# Reading swaps in a minibinder for a RING-type E3 ubiquitin transferase

A phenylalanine on one of the target's helices marks this site: both helices of the starting minibinder close around its ring. The target is a RING-type E3 ubiquitin transferase from Amphipoda, and the binder has 63 residues.

Target sequence: MSSYFSEHDCSGGEVPNHFLDFARLIATGGYWEQVGLQYNDLFGHKPPPPTSRAVIADLETITIDEAGTSQQCPVCLKQYELSEKCHQLPCKHLFHITCVLPWLNKTNSCPMCRHELKTDDEAYEEYKLRKKNEAERKAQLETLHDSMFS

Starting binder: SRKEAIIREIRAFYNEVLARAEYYDRLMKKGNPEEAYKRSMKERKEYRKRFEKLLAKAKRVLQ

Predicted starting complex, target first:
């Protein structure tokens, strides 16, 4: 058993979700890699998970000024109205709140540039980190191999 | 192929575990966390056995 179970915020009398913990163990415990299966073979054909609720709650809200009324929301293609509130994503693209929230509740990327946002799917986030680390390690090994064995 | 069949089994099992997680999350949020805890403890024992069997099967099929 990993320390995964000891890190939950459930210590204050809240009941842990044992199946959520178990799902994370199944997906991220490294068991399938030991038999030659890759995360993408198992889970990579699913739609990407939605954007984290915390990230959505923390989205920057912009109040449209006169200059902003010359721009339009990329989702609905309607111009912004003076004084309406819009969300700006970390990539700086601007959207109507009512347009972008349904999008982010279904996926985890900017509708304009596909900049990825953090998700609440721990397996998906761990997969992304692991693939990044594997690519970096492979590149480092290839550089070392070229300097030592060629 | 046998590899494709085991992949489908792993996906099906994982999706089933997620469905049970959603069920227990709703049960907890409706204000009955003690019932959710007791039922999930009992059910998880069976799912752990199934997971171990599935892992052993995958090792046999892919190795």
């Amino acid at each position: 058993m990993s320390s995964y179970f000891s890190e939950h915020d459930c210590s204050g009398g809240e009941v842990p979700n044992h199946f959520l913990d178990f799902a994370r163990l199944i997906a991220t415990g490294g068991y399938w890699e030991q038999v030659g299966l890759q995360y993408n073979d198992l889970f990579g054909h699913k739609p990407p998970p939605p954007t984290s609720r915390a990230v959505i709650a923390d989205l920057e809200t912009i109040t449209i000024d006169e200059a902003g009324t010359s721009q339009q929301c990329p989702v609905c293609l309607k111009q912004y109205e003076l004084s309406e509130k819009c969300h700006q994503l970390p990539c700086k693209h601007l959207f109507h709140i009512t347009c972008v929230l349904p999008w982010l509740n279904k996926t985890n990327s900017c509708p304009m540039c596909r900049h990825e946002l953090k998700t609440d799917d721990e397996a998906y986030e761990e997969y992304k980190l692991r693939k990044k680390n594997e690519a970096e390690r492979k590149a480092q090994l290839e550089t070392l191999h070229d300097s030592m064995f060629s | 192929s046998r590899k494709e069949a085991i992949i489908r089994e792993i996906r099906a099992f994982y999706n089933e575990v997620l469905a049970r997680a959603e069920y227990y999350d709703r049960l907890m949020k409706k204000g009955n966390p003690e019932e959710a805890y007791k039922r999930s403890m009992k059910e998880r024992k069976e799912y752990r056995k199934r997971f171990e069997k599935l892992l052993a099967k995958a090792k046999r099929v892919l190795q």

That phenylalanine, target F19, heads a hydrophobic strip that continues through F22, I26 and W32. Every structure and binding outcome here is computed, and none is measured. Each variant applies its swaps to the running best and is compared with it. Swaps always refer to the binder, as do residues not identified as the target's.

## A12S+E16L

What would you expect if A12S+E16L were applied to the starting binder?

Result: Expect stronger binding, probably. Neither helix 1 position holds a steady contact beforehand. Now S12 hydrogen-bonds to target R114, and L16 rests against target W103. A hydroxyl suits the polar partner and leucine the aromatic one, so either may help. Both swaps carry forward.

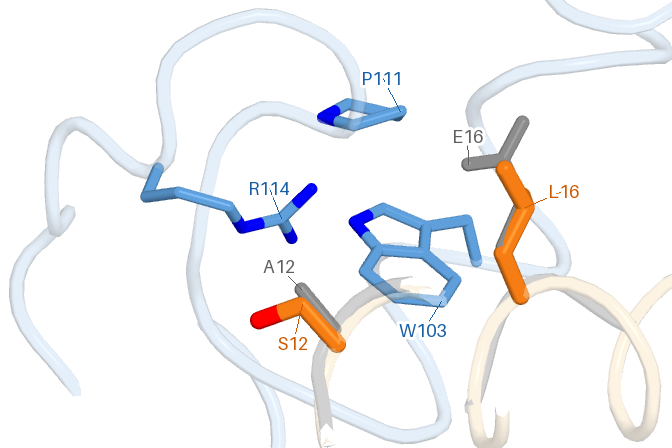
A12S+E16L near target W103, P111 and R114, with the old binder overlaid on the new pose, old side chains gray, new ones orange and target residues blue. Each close-up shows one of several predicted models, with close polar atoms joined by dashes; only those that persist from model to model count as bonds in the text.

## E43D+Y47F

Suppose E43D+Y47F were present. Would this become a poorer binder?

Result: Yes, a poorer one is predicted. On helix 2, D43 still meets target F19. F47 stays against target F19 and F22 but lacks the hydroxyl that bonds to the backbone of target V75. Binder R44 and R48 also lose target F22, and neither swap can be blamed alone.

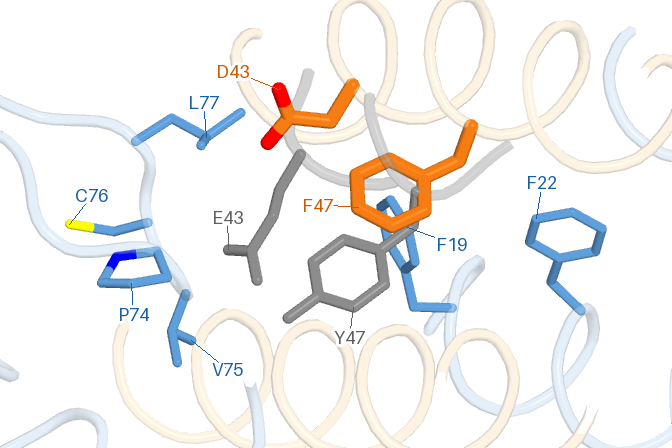
E43D+Y47F near target F19, F22, V75 and L77.

## R44H

Does R44H reduce the binder's affinity?

Result: No, predicted affinity seems steady. Histidine on helix 2 keeps arginine's contacts with target H18 and F19 and gives up target F22, suggesting that arginine's extra reach matters little. The running best retains R44.

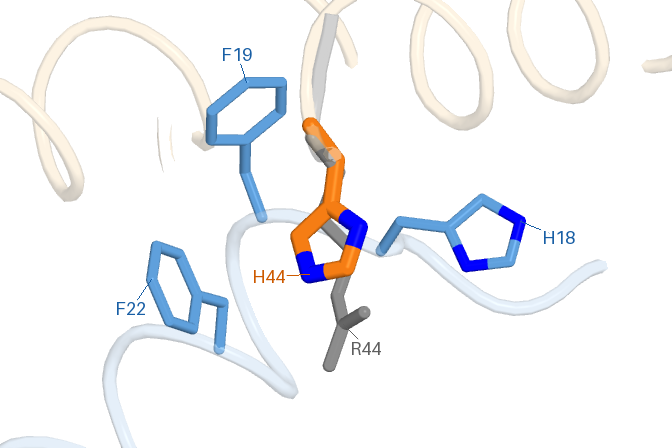
R44H beside target H18, F19 and F22, with the old binder overlaid on the new pose.

## S12A+Y14M

What does S12A+Y14M do to binding?

Result: It impairs predicted binding. A12 cannot make serine's hydrogen bond to target R114. M14 keeps target I26 and A27 but loses target A23 and F43, and the pose shifts. Both the missing hydroxyl and the missing broad ring could loosen helix 1.

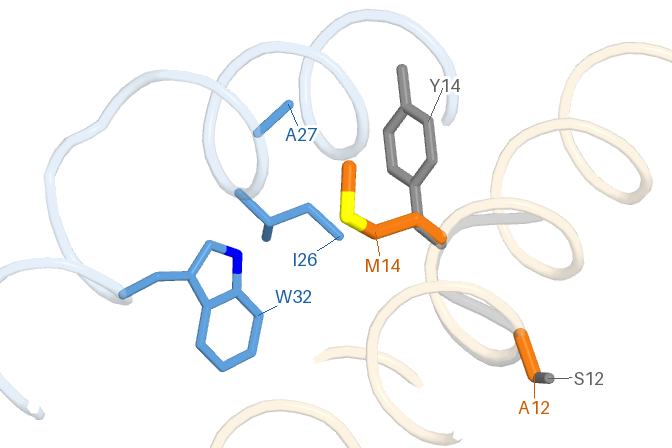
S12A+Y14M with target I26, A27 and W32, the old binder overlaid on the new pose.

## R11A+V17M

Compared with the running best, does R11A+V17M improve binding?

Result: No, predicted binding declines. R11 hydrogen-bonds to target H45 and the backbone of target D41 and L42, whereas A11 only grazes that region. Farther along helix 1, M17 loses target I26, and its neighbors F13, Y14 and L18 shed contacts too. Methionine may fit the strip less neatly than compact valine, though its effect is not isolated.

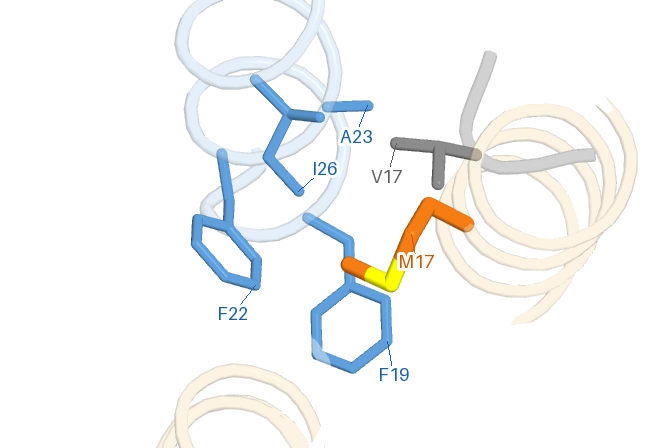
V17M among target F19, F22, A23 and I26.

## Y24Q

What would you expect from applying Y24Q?

Result: Expect stronger binding, probably. Tyrosine, late in helix 1, touches only target F19, while glutamine also reaches target N17. A slimmer, flexible amide plausibly suits this polar edge of the strip, even though some contacts elsewhere lapse. Y24Q carries forward.

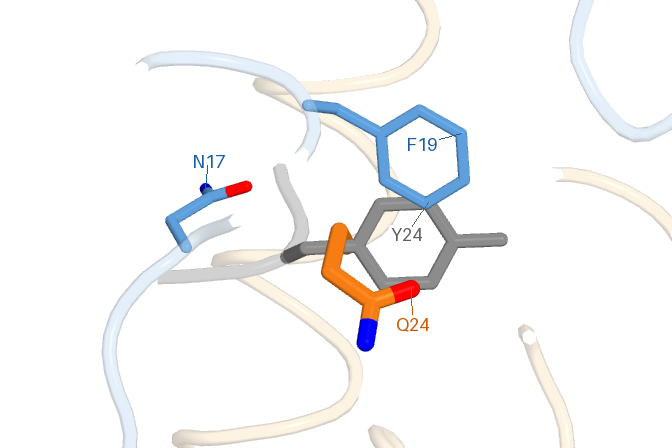
Y24Q beside target N17 and F19.

## I7M+Q24Y

Suppose the binder carried I7M+Q24Y. Would it bind more poorly?

Result: Yes, according to the prediction. Early in helix 1, M7 keeps target L37 and L42 and adds target D41. Restoring Y24 removes the contact with target N17. That reverses a swap favored on its own, making it the likelier cause.

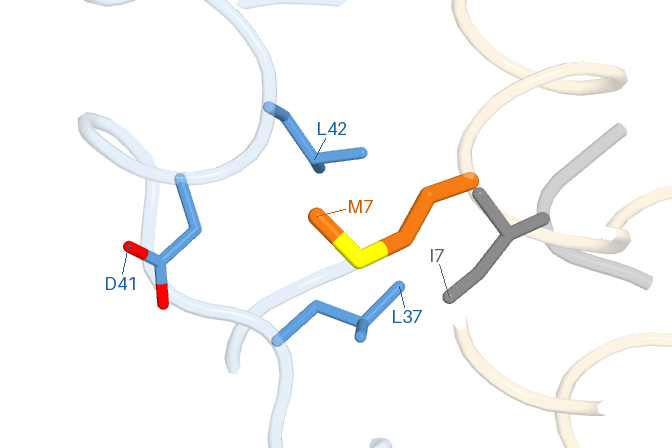
I7M near target L37, D41 and L42.

## R20I+L55M

Does R20I+L55M reduce affinity for the target?

Result: Yes, predicted affinity falls sharply. On helix 1, I20 keeps target F19 but loses arginine's contact with target V75, and Q24 loses target N17 and F19. On helix 2, M55 meets target Y31 and W32 just as leucine does. The contacts point toward position 20, where a short, branched side chain may be unable to span both surfaces, but L55M could contribute.

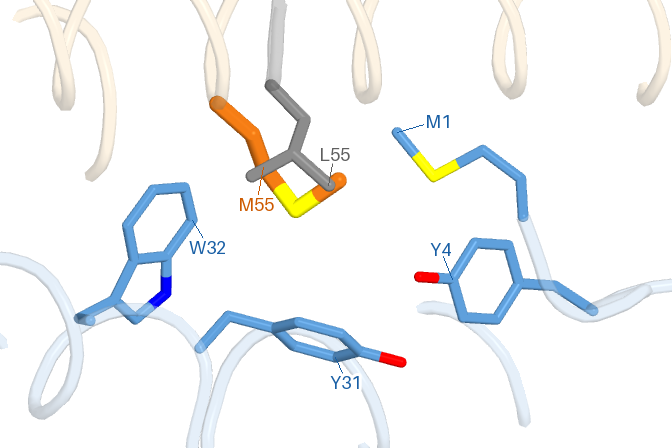
L55M near target M1, Y4, Y31 and W32.

## F51L

How does F51L affect binding?

Result: It impairs modelled binding. Leucine on helix 2 touches the same target residues as phenylalanine: F22, I26, Y31 and W32. The partners alone therefore do not explain the decline. A larger, flat ring probably fills this aromatic pocket better, and F51 stays.

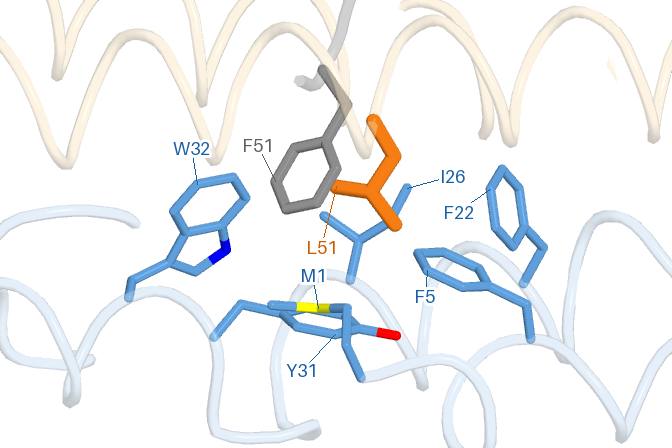
F51L among target F22, I26, Y31 and W32.

## R11P+R44H

Does the R11P+R44H version bind better than the running best?

Result: Yes, predicted binding improves. P11 gives up hydrogen bonds to the backbone of target D41 and L42, but it touches target R114 without placing a positive charge beside it. S12 and the backbone of R8 gain hydrogen bonds to that arginine, while H44 gains one to the backbone of target H18.

Since R44H alone makes little difference in an earlier variant, relief of charge repulsion at position 11 is a reasonable inference, although the swaps may cooperate. Both carry forward.

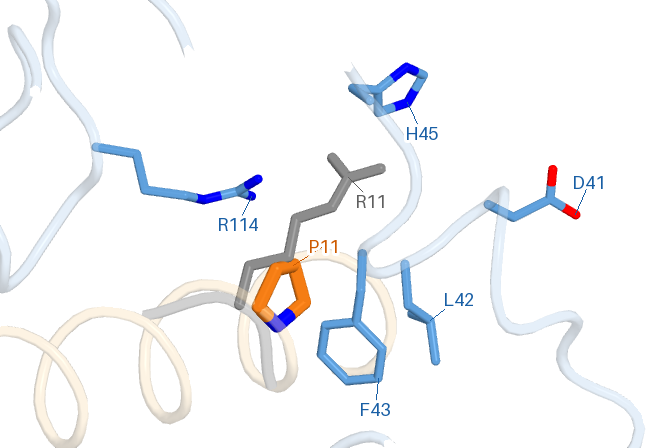
R11P near target D41, L42 and R114.

## P33M

What would you expect if P33M were applied?

Result: Expect weaker binding, likely. Both residues touch target V15 from the start of helix 2. With methionine, however, S40 loses its hydrogen bond to target H18, and E43 its salt bridge to target K78. Proline's rigidity may help position the helix.

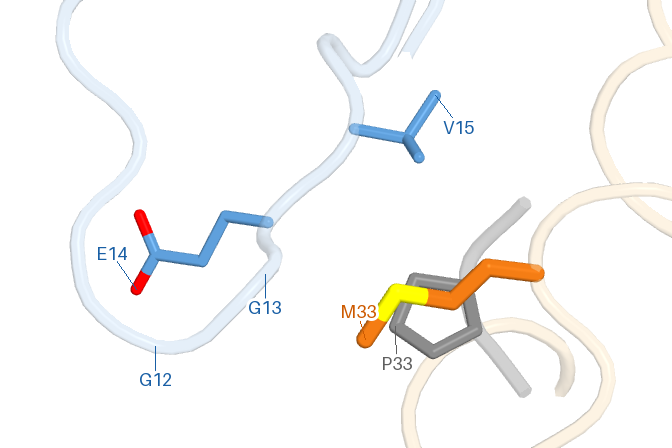
P33M beside target G12, G13, E14 and V15.

## E22D+L62M

Suppose E22D+L62M were present. Would the binder be poorer for it?

Result: Yes, it is predicted to be poorer. On helix 1, D22 preserves the salt bridge to target K106 but loses glutamate's packing against target P102 and K106. At the end of helix 2, M62 retains target V35 and L37, while Q63 loses its bond to the backbone of target Q34. Length may matter alongside charge at position 22, but either swap could be responsible.

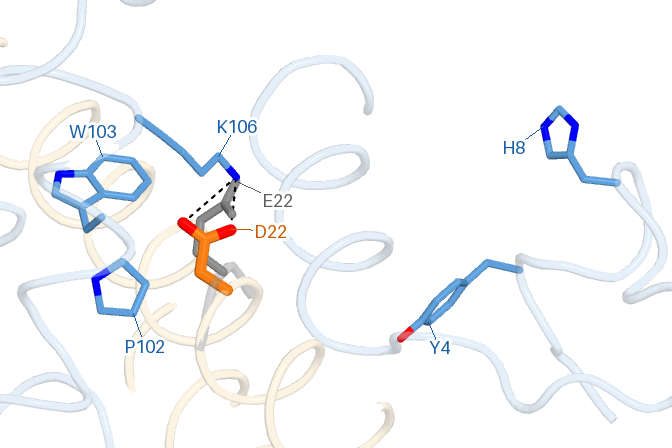
E22D near target P102, W103 and K106.

## E34A+K59R

Does E34A+K59R lower affinity?

Result: No, computed affinity seems to increase. Late in helix 2, R59 keeps lysine's contact with target V35 and adds a hydrogen bond to target Q34. At the other end, A34 only brushes target V15, which glutamate contacts more fully. Helix 1 gains contacts too, so the new bond need not be the cause. Both swaps carry forward.

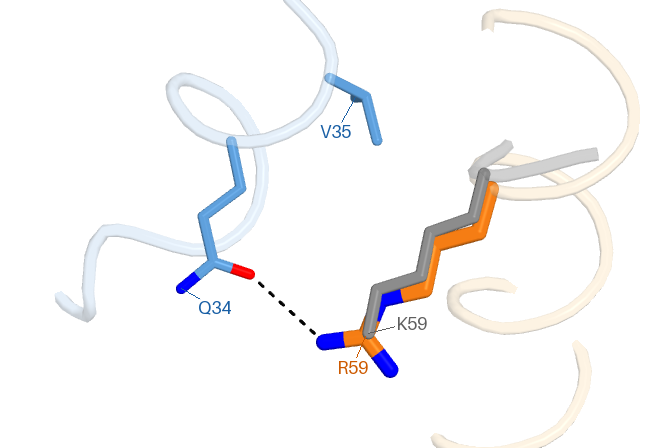
K59R beside target Q34 and V35.

## A21V+E22Q

What does A21V+E22Q do to the binder's hold on the target?

Result: It greatly impairs predicted binding. V21 keeps alanine's backbone hydrogen bond to target N17 and its contacts with target F19 and L20. Q22, however, lets go of target P102, W103 and K106. Removing a negative charge near that lysine may hurt, as may extra bulk at position 21.

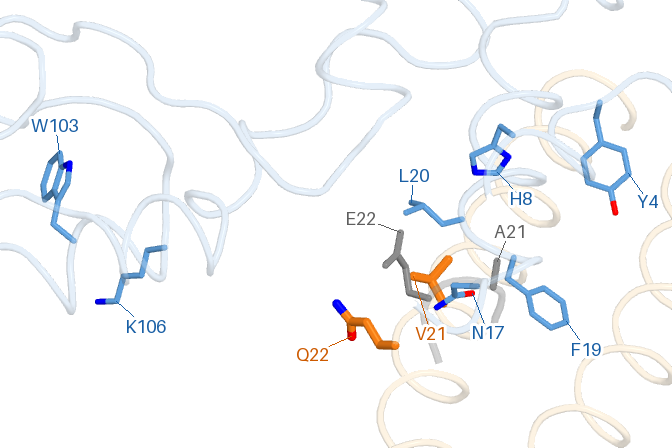
A21V+E22Q near target N17, F19, L20, W103 and K106.

## Y47F+R59Q

Against the running best, does Y47F+R59Q improve binding?

Result: Yes, modelled binding improves. F47 stays against target F19 and L77, losing target F22 and the hydrogen bonds to the backbone of target P74 and V75. Q59 keeps target V35 but drops the bond to target Q34.

Meanwhile, R20 picks up a bond to the backbone of target V75, perhaps making the tyrosine hydroxyl dispensable. Y47F also occurs in an earlier losing variant, so its companion swap or surroundings seem to matter. Both swaps carry forward.

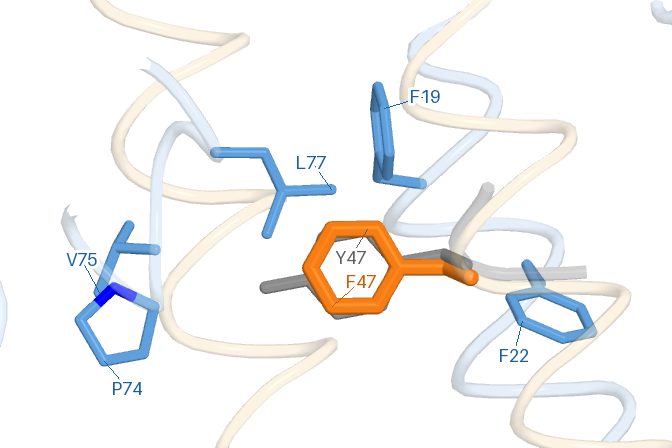
Y47F among target F19, F22, P74, V75 and L77.

## I7G+S40P

What would you expect with I7G+S40P in place?

Result: Expect weaker binding, likely. G7 has no side chain to reach target L37. P40 still touches target F19 but loses serine's hydrogen bond to target H18. Glycine and proline can also destabilize helices, which may add to the cost here.

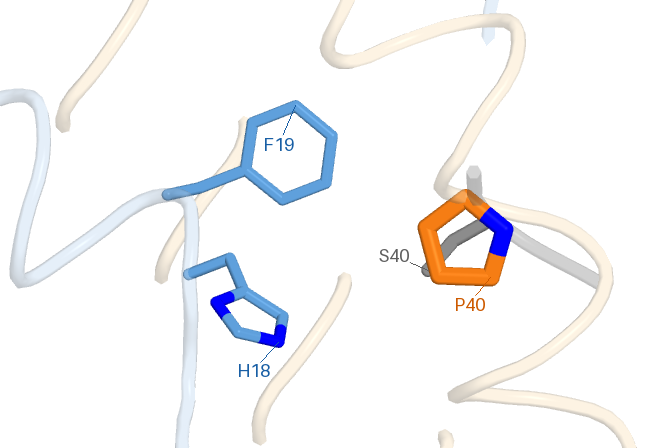
S40P beside target H18 and F19.

## P11A+E46R

Suppose P11A+E46R were introduced. Would this make a poorer binder?

Result: Yes, a far poorer one is predicted. A11 keeps target R114 but loses target L42, and the hydrogen bonds from R8 and S12 to target R114 disappear. On helix 2, R46 retains target L77 and adds a bond to target Q72. Proline's shape may matter beyond its lack of charge, although the charge reversal at position 46 could also hurt.

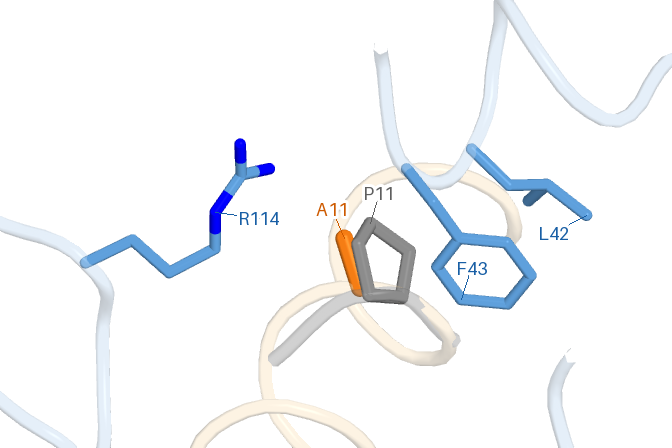
P11A near target L42, F43 and R114.

## I7L+L62Y

Does I7L+L62Y reduce affinity?

Result: No, predicted affinity seems steady. L7 makes only glancing contact where isoleucine rests on target L37. Y62 keeps target L37 but loses target V35. This end of the interface appears to tolerate some variation among large hydrophobic side chains. Neither swap is kept.

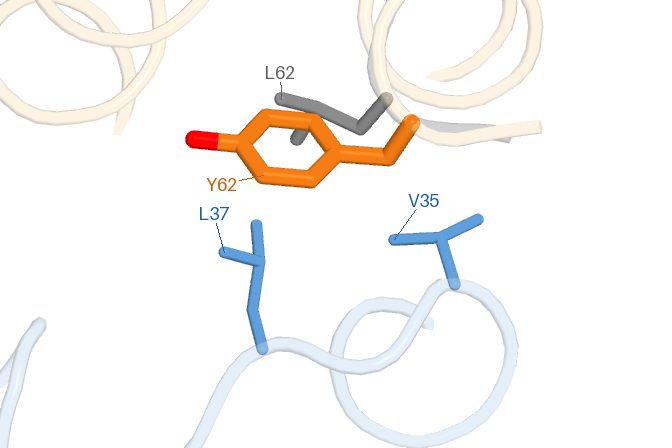
L62Y beside target V35 and L37.

## L18F+R26Y

What effect does L18F+R26Y have on binding?

Result: It severely impairs predicted binding. On helix 1, L18 lies between target A23 and W103, whereas F18 meets target L20 and W103. Y26 touches target P102 as arginine does. Elsewhere, N15 loses target R114 and H44 its bond to target H18. An aromatic ring may be too bulky at position 18, but the swaps are not tested separately.

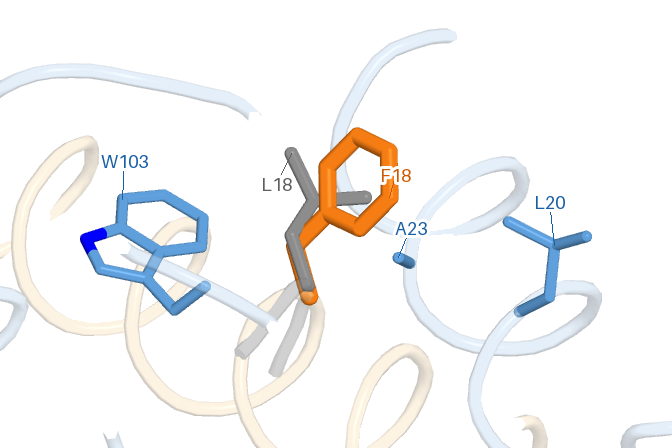
L18F among target L20, A23 and W103.

## The resulting design

The overall best carries R11P+A12S+E16L+Y24Q+E34A+R44H+Y47F+K59Q. It is predicted to bind far better than the starting design, and its interface is modelled with confidence.

Final binder: SRKEAIIREIPSFYNLVLARAEYQDRLMKKGNPAEAYKRSMKEHKEFRKRFEKLLAKAQRVLQ

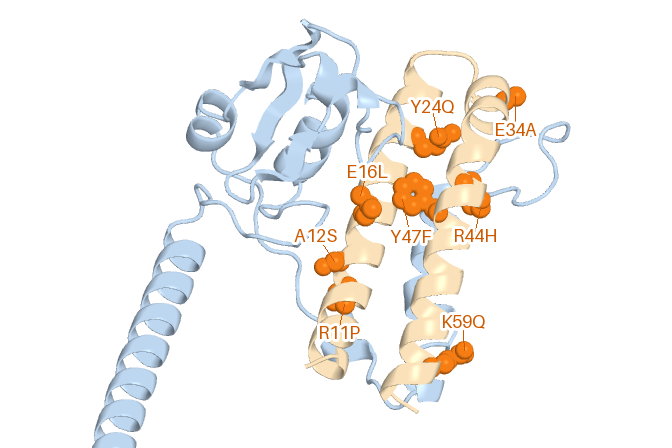
The whole final complex, with the target pale blue, the binder pale orange and side chains that differ from the start shown as orange spheres.

## What this target wants

The predictions favor closely fitted hydrophobic side chains along the target strip from F19 to W32. Binder F13, Y14, F47 and F51 supply rings, while I10, V17, L18, A21 and L55 supply aliphatic packing. The case for a ring is clearest at position 51. L16 extends the hydrophobic contact to target P74, V75, P111 and M112.

Around this core, single swaps support glutamine at position 24, beside target N17, and proline at 33. Paired swaps suggest, less certainly, proline at 11 and serine at 12 near target R114, a long arginine at 20 reaching target V75, glutamate at 22 facing target K106, and serine at 40 bonding to target H18.

The predictions generally disfavor variants that enlarge positions 17, 18 or 21, remove the rings at 14 or 51, or shorten or neutralize E22. A positive charge beside target R114 also seems best avoided. Judge each hydrogen bond in context, since a variant can add one and fare worse, or give one up and fare better.